# Editing a nanobody against ThiS

The target is the bacterial thiamine biosynthesis protein ThiS: MSKIKIILNGEEKEVNEKSTVKEILGILKLKSPMLVVEKNLEIVQKDQYENCYLQDGDKIEVVSFFGGG

Starting nanobody, numbered sequentially along its chain: QVQLVESGGGLVQAGDSLRLSCAASGRTDDIGFIAWFRQAPGKEREFVAAIRLRSGMTYYADSVRGRFTISKDNAKNTVNLRMNSLKSEDTAIYYCAAYEYGKGLSAIDADSYTYWGQGTQVTVSS

In silico complex, binder last:
Amino acid sequence: MSKIKIILNGEEKEVNEKSTVKEILGILKLKSPMLVVEKNLEIVQKDQYENCYLQDGDKIEVVSFFGGG
Amino acid sequence: QVQLVESGGGLVQAGDSLRLSCAASGRTDDIGFIAWFRQAPGKEREFVAAIRLRSGMTYYADSVRGRFTISKDNAKNTVNLRMNSLKSEDTAIYYCAAYEYGKGLSAIDADSYTYWGQGTQVTVSS
């Protein structure tokens, strides 16, 4: 199983070749329902998390807004 | 390096409107959001509103949703906070802050913001 390298919140991460945005959110353990996820400066909608696959060199920014807290 | 300068604060009566401006200068390419925070006497700084510079998407604290509007003016390179229906509990020093991509984790956490203005006082009297 091949690994790819992405930039997640400014840090290099190795992930499996078929990883999705949803799997990346699991790694970060963010509980906020108010997340903004960007892949290469494009917003990824919540209903796309499971279908948005990462590529080598992708820049992912995950930012939490209000979610109770 | 980014510099932020707030303006527009003042003394108003409850029910009035007020417009704050945040002028940004310097290297803004790495700035993802501009946000307003406020700090009332004896309280911690709290998130008010933010705007994503690239898309213009906006976010609001529940306490101000529907009353405050954050916007950007690309011609003036400013971010504005229009505050309508002001209440005495809105009295605070209002700060403009810039969220740098790759540095922060939570947009409502003041510690996630790299650059801050000096603050502008808003006082709402009955």

Every structure and binding outcome here comes from computation rather than measurement.

## CDR1 and CDR2 on the target's strands

Problem: Is R52Y positive, negative or null for the starting nanobody's predicted affinity?

Solution: Strongly positive, most likely. The starting design has no reliable placement on ThiS, whereas the new Y52 rests against target V36, E38 and F65. An aromatic ring probably suits this largely nonpolar patch better than a flexible, charged arginine. This variant becomes the reference, the design that receives further edits until another outperforms it.

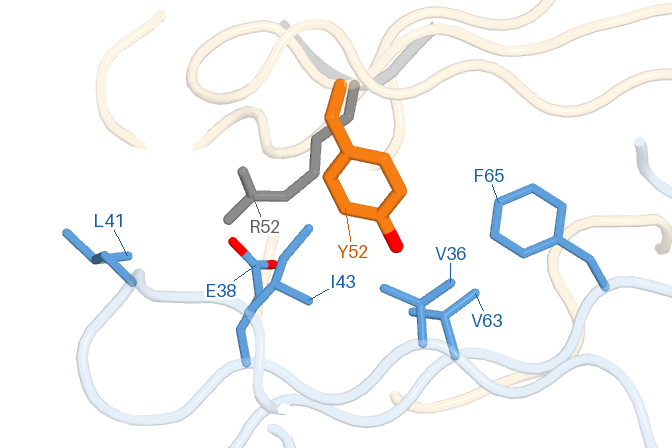
R52Y, with the old side chain gray, the new one orange, and target residues including V36, E38 and F65 blue. The close-ups each come from a single predicted structure, whose polar contacts are dashed; the discussion ignores those that don't recur across predictions.

Problem: Does F33I+Y52T leave predicted binding intact?

Solution: No, the model has it impaired. I33 keeps phenylalanine's contacts with target V63 and F65, but T52 reaches only target V36, giving up E38 and F65. Binder F47 also loses target F65. Threonine may be too short, though either edit could be responsible.

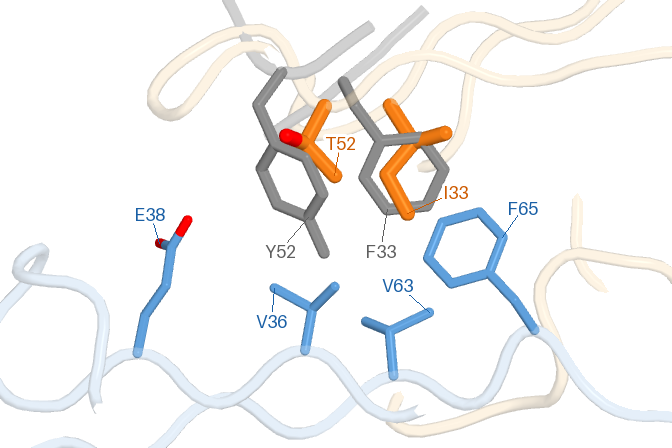
F33I+Y52T beside target V36, E38, V63 and F65.

## CDR3 at the acidic patch

Problem: Is the nanobody a worse binder than the reference after Y101R?

Solution: Yes, it is predicted to bind far worse. Y101 hydrogen-bonds to target E38 and lies against E38, L41 and E61. Arginine offers only a salt bridge to that E38, while binder F47, A50 and Y52 all lose target F65. Matching the charge apparently cannot replace the packing.

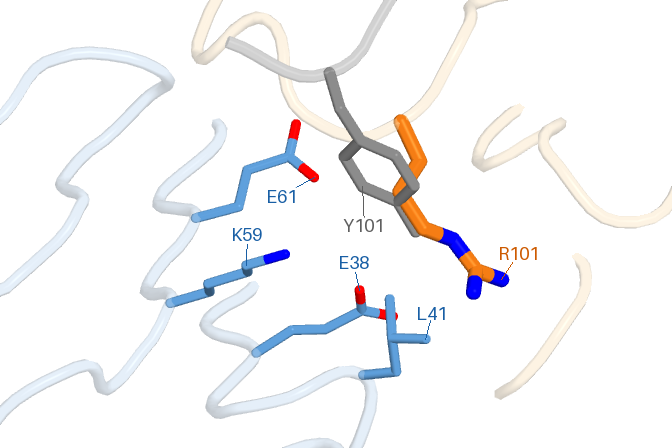
Y101R among target E38, L41, K59 and E61.

Problem: Is Y101W likely to harm binding?

Solution: Yes, harm is expected. Tryptophan touches target E61 and V63 but gives up tyrosine's contacts with target E38 and L41. Binder Y52 gains target I43 and a hydrogen bond to E38, yet loses V36 and F65. Tyrosine's size and hydroxyl seem to suit position 101 better than either replacement.

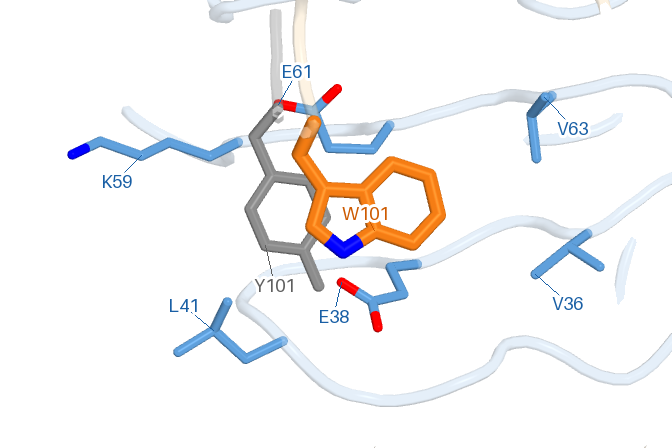
Y101W with target E38, L41, E61 and V63.

## CDR2 and CDR3 across the sheet

Problem: What is A50L+G104L likely to do to binding?

Solution: Diminish it, by prediction. L50 meets target F65 as alanine does, and L104 only grazes target V62, where glycine brushes both N9 and V62. Binder F33 and F47 lose target F65, although binder M57 gains it. The added bulk may displace useful aromatic neighbors.

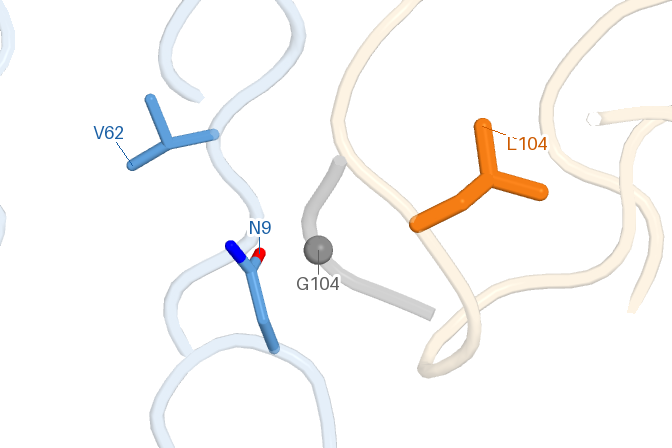
G104L near target N9 and V62.

Problem: Does Y52F+R54S rate as positive, negative or null for predicted affinity?

Solution: Negative, most likely. F52 keeps the ring's contacts with target V36, E38 and F65, while S54 hardly reaches target L41, which arginine leans on. That lost packing is a plausible cause, but the missing tyrosine hydroxyl cannot be excluded.

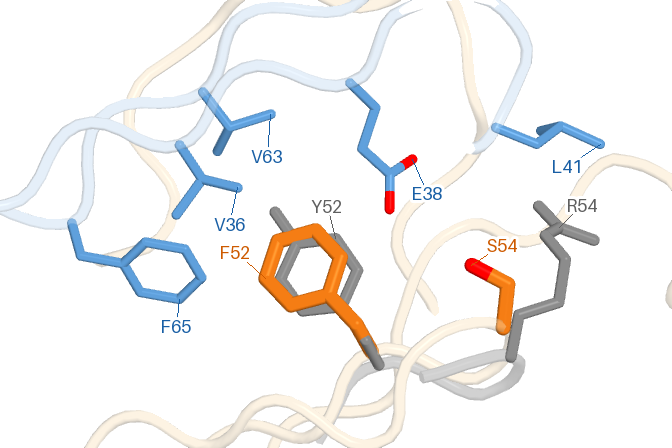
Y52F+R54S with target V36, E38, L41 and F65.

Problem: Does binding stay intact after R54T+G102D?

Solution: No, predicted binding suffers severely, and the nanobody no longer has a dependable placement. In the reference, R54 touches target L41 and the G102 backbone hydrogen-bonds to target E61. An aspartate there might repel the glutamate, though its effect is not separated from that of R54T.

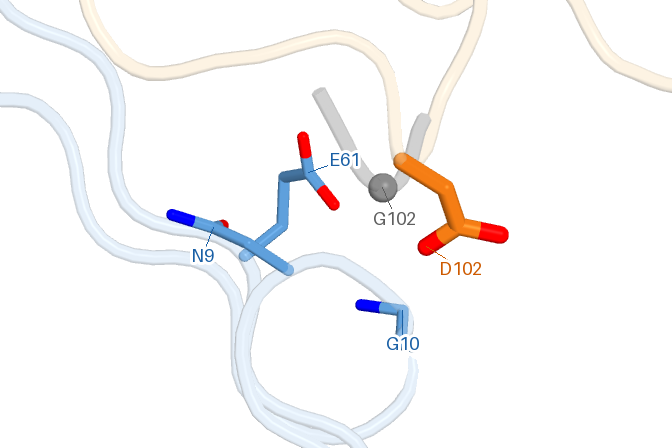
G102D near target N9, G10 and E61.

Problem: Does G32M+A107G make a worse binder than the reference?

Solution: No, it is predicted to bind better. G32 has no lasting contact, whereas methionine reaches target E38, E61 and V63. G107 gives up alanine's contact with target F65 but keeps the backbone hydrogen bond to target S64. Binder Y52 trades target F65 for I43 and a hydrogen bond to E38. Methionine plausibly fills unused space, although neither edit is tested alone. Both enter the reference.

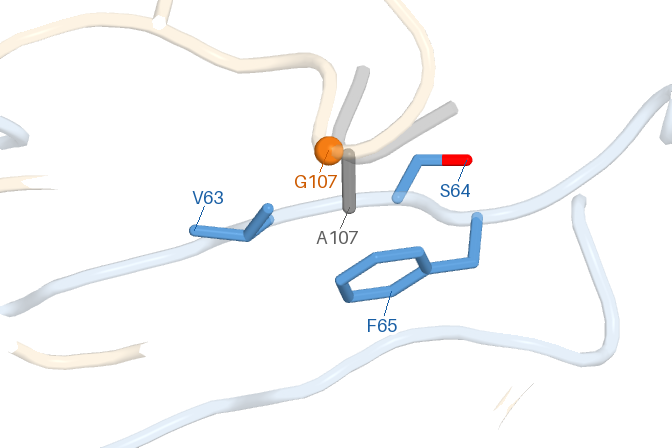
A107G alongside target V63, S64 and F65.

## CDR3 and the target's C-terminal stretch

Problem: Is G107Y+I108Q likely to be harmful to binding?

Solution: Yes, very harmful in the model. Y107 lies against target V63, S64 and F65 but lacks glycine's backbone bond to S64. Q108 keeps isoleucine's contact with target F65 and loses target G67, while binder F33 and A50 also let go of F65. A bulky ring may pry the paired backbones apart.

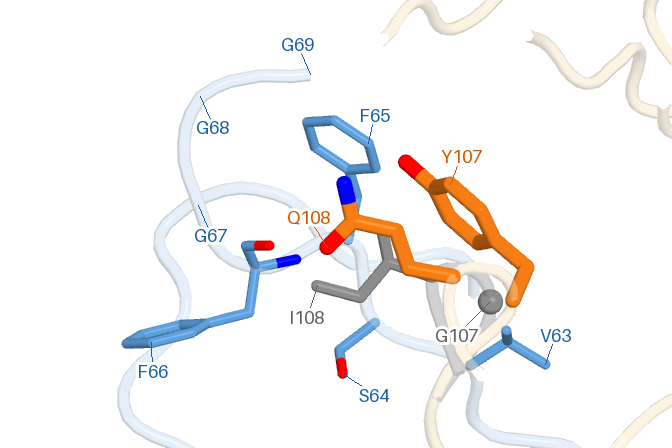
G107Y+I108Q along target V63 through G69.

Problem: What is L105I+I108N likely to do to binding?

Solution: The prediction is enhanced binding. I105 keeps leucine's contact with target L28 and backbone pairing with S64, adding target L30 and further hydrogen bonding to S64. N108 stays on target F65, trades G67 for F66 and hydrogen-bonds to the F66 backbone. Binder F47 reaches target F66 too. Better nonpolar fit and a well-placed amide may both contribute, and the reference takes both edits.

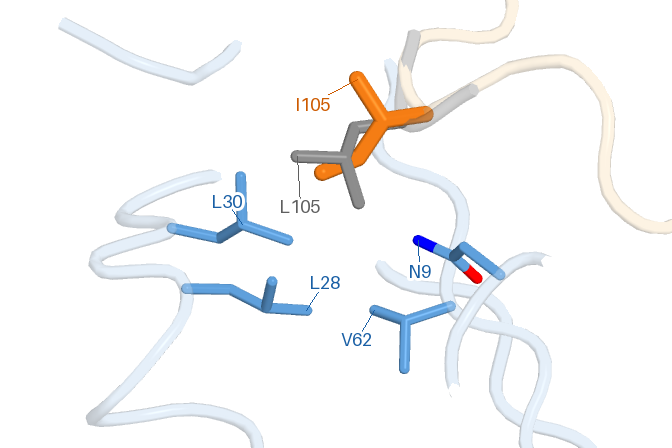
L105I with target N9, L28, L30 and V62.

Problem: Is A110P+S112N positive, negative or null for computed affinity?

Solution: Negative, most likely. Neither position holds a steady contact with ThiS before or after. Binder R54 loses its packing against target L41 and I43, so proline may reshape the loop with distant effects, but the contacts give no direct explanation.

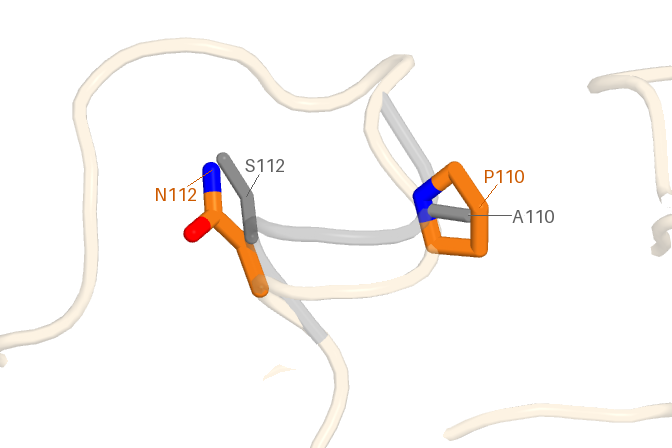
A110P+S112N, with no target residue close enough to draw.

## The loops around target E38, I43 and V63

Problem: Does R54Y leave binding intact?

Solution: No, it is predicted to impair binding sharply. In the current reference, R54 forms a salt bridge with target E38, hydrogen-bonds to the L41 backbone and rests on L41 and I43. Tyrosine retains only target I43. The lost contacts need not be the cause, since a rigid ring may simply fit poorly here.

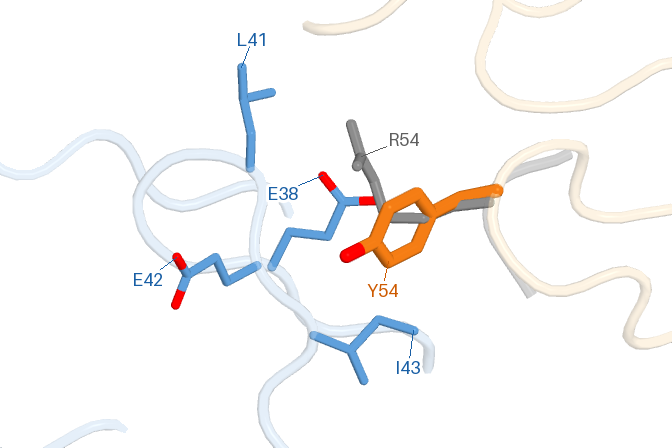
R54Y beside target E38, L41, E42 and I43.

Problem: Is the I31T+Y99F variant a worse binder than the reference?

Solution: Yes, far worse by prediction. Position 31 has no stable target contact with either residue, and F99 touches target V63 just as tyrosine does. Binder F47 loses target F66, but the contacts do not account for so large a drop.

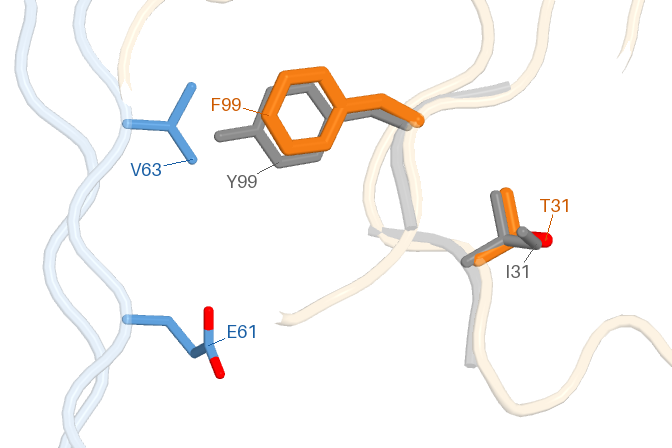
I31T+Y99F with target E61 and V63.

Problem: Is Y52I likely to harm binding?

Solution: Yes, the model suggests harm. Y52 spans target V36, E38 and I43 and hydrogen-bonds to E38, while isoleucine reaches only V36. Binder R54 also loses its hold on target E38 and I43. Like threonine, this branched side chain seems to lack the necessary reach.

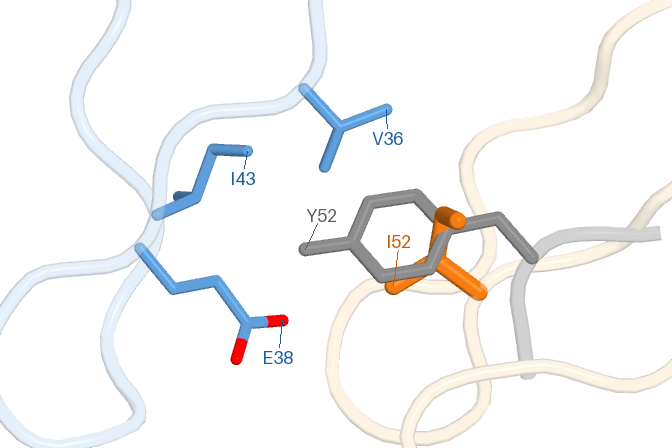
Y52I against target V36, E38 and I43.

Problem: What is R54L likely to do to binding?

Solution: Likely nothing, according to the prediction, so the reference stands. Leucine loses arginine's links to target E38 and L41 and keeps only I43, exactly as tyrosine does. The salt bridge therefore looks dispensable. Shape may be what separates leucine from tyrosine, since their contacts do not.

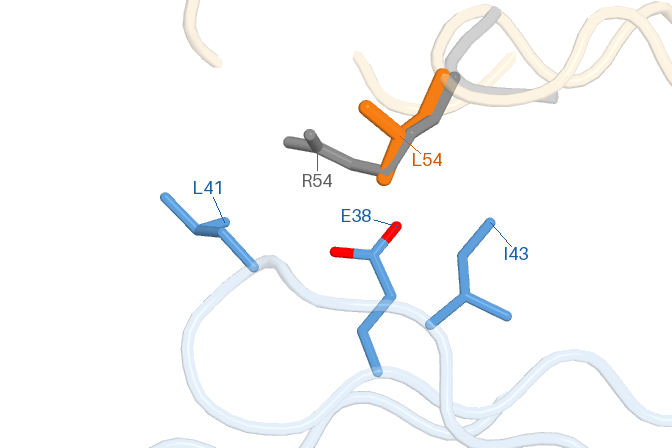
R54L beside target E38, L41 and I43.

Problem: Does R54L+K103G rate as positive, negative or null for predicted affinity?

Solution: Null, most likely. L54 again keeps only target I43. K103 merely brushes target E61, whereas the G103 backbone hydrogen-bonds to target N9 and E61, as binder Y99 now does too. Binder F47 loses target F66. The new bonds may only repay the cost of taking polar groups out of water, and neither edit is kept.

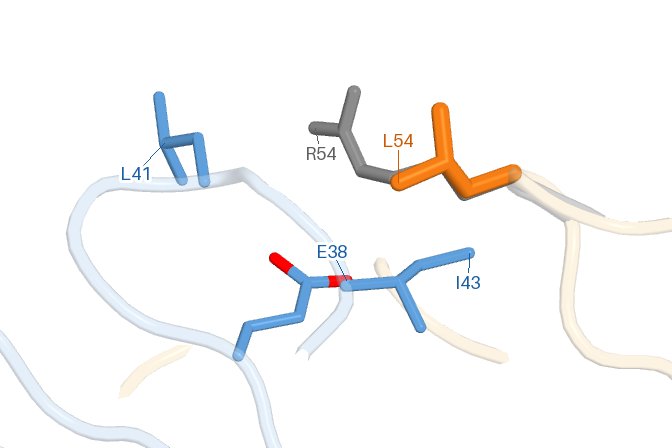
R54L in the paired variant, with target E38, L41 and I43.

## What ThiS wants from a binder

The best design carries G32M+R52Y+L105I+A107G+I108N and is predicted to bind far better than the start: QVQLVESGGGLVQAGDSLRLSCAASGRTDDIMFIAWFRQAPGKEREFVAAIYLRSGMTYYADSVRGRFTISKDNAKNTVNLRMNSLKSEDTAIYYCAAYEYGKGISGNDADSYTYWGQGTQVTVSS

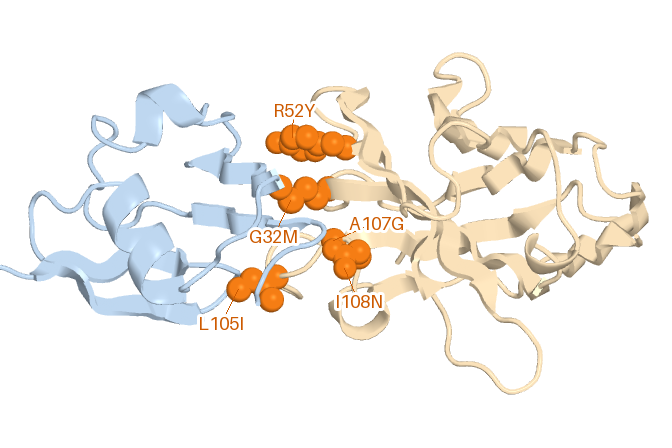
The final complex, with the target pale blue, the binder pale orange and side chains that differ from the start as orange spheres.

The predictions favor aromatic and nonpolar cover over target V36, V63 and F65, supplied by binder M32, F33, F47, Y52, Y59 and Y99, with a small alanine at 50. At target E38, they favor tyrosines at binder 52 and 101, which both pack and hydrogen-bond. Binder position 54 accepts arginine or leucine.

In CDR3, they favor backbone hydrogen bonds from G102 to target E61 and from I105 and G107 to target S64. These are flanked by a branched nonpolar side chain at 105 for target L28 and L30, and a short amide at 108 for the backbone of target F66.

They disfavor short branched residues at binder 52, arginine or tryptophan at 101, and tyrosine at 54. Less certainly, because the edits come in pairs, they argue against bulk at 50, 104 or 107, an acid at 102, and treating positions with little or no contact as free to change.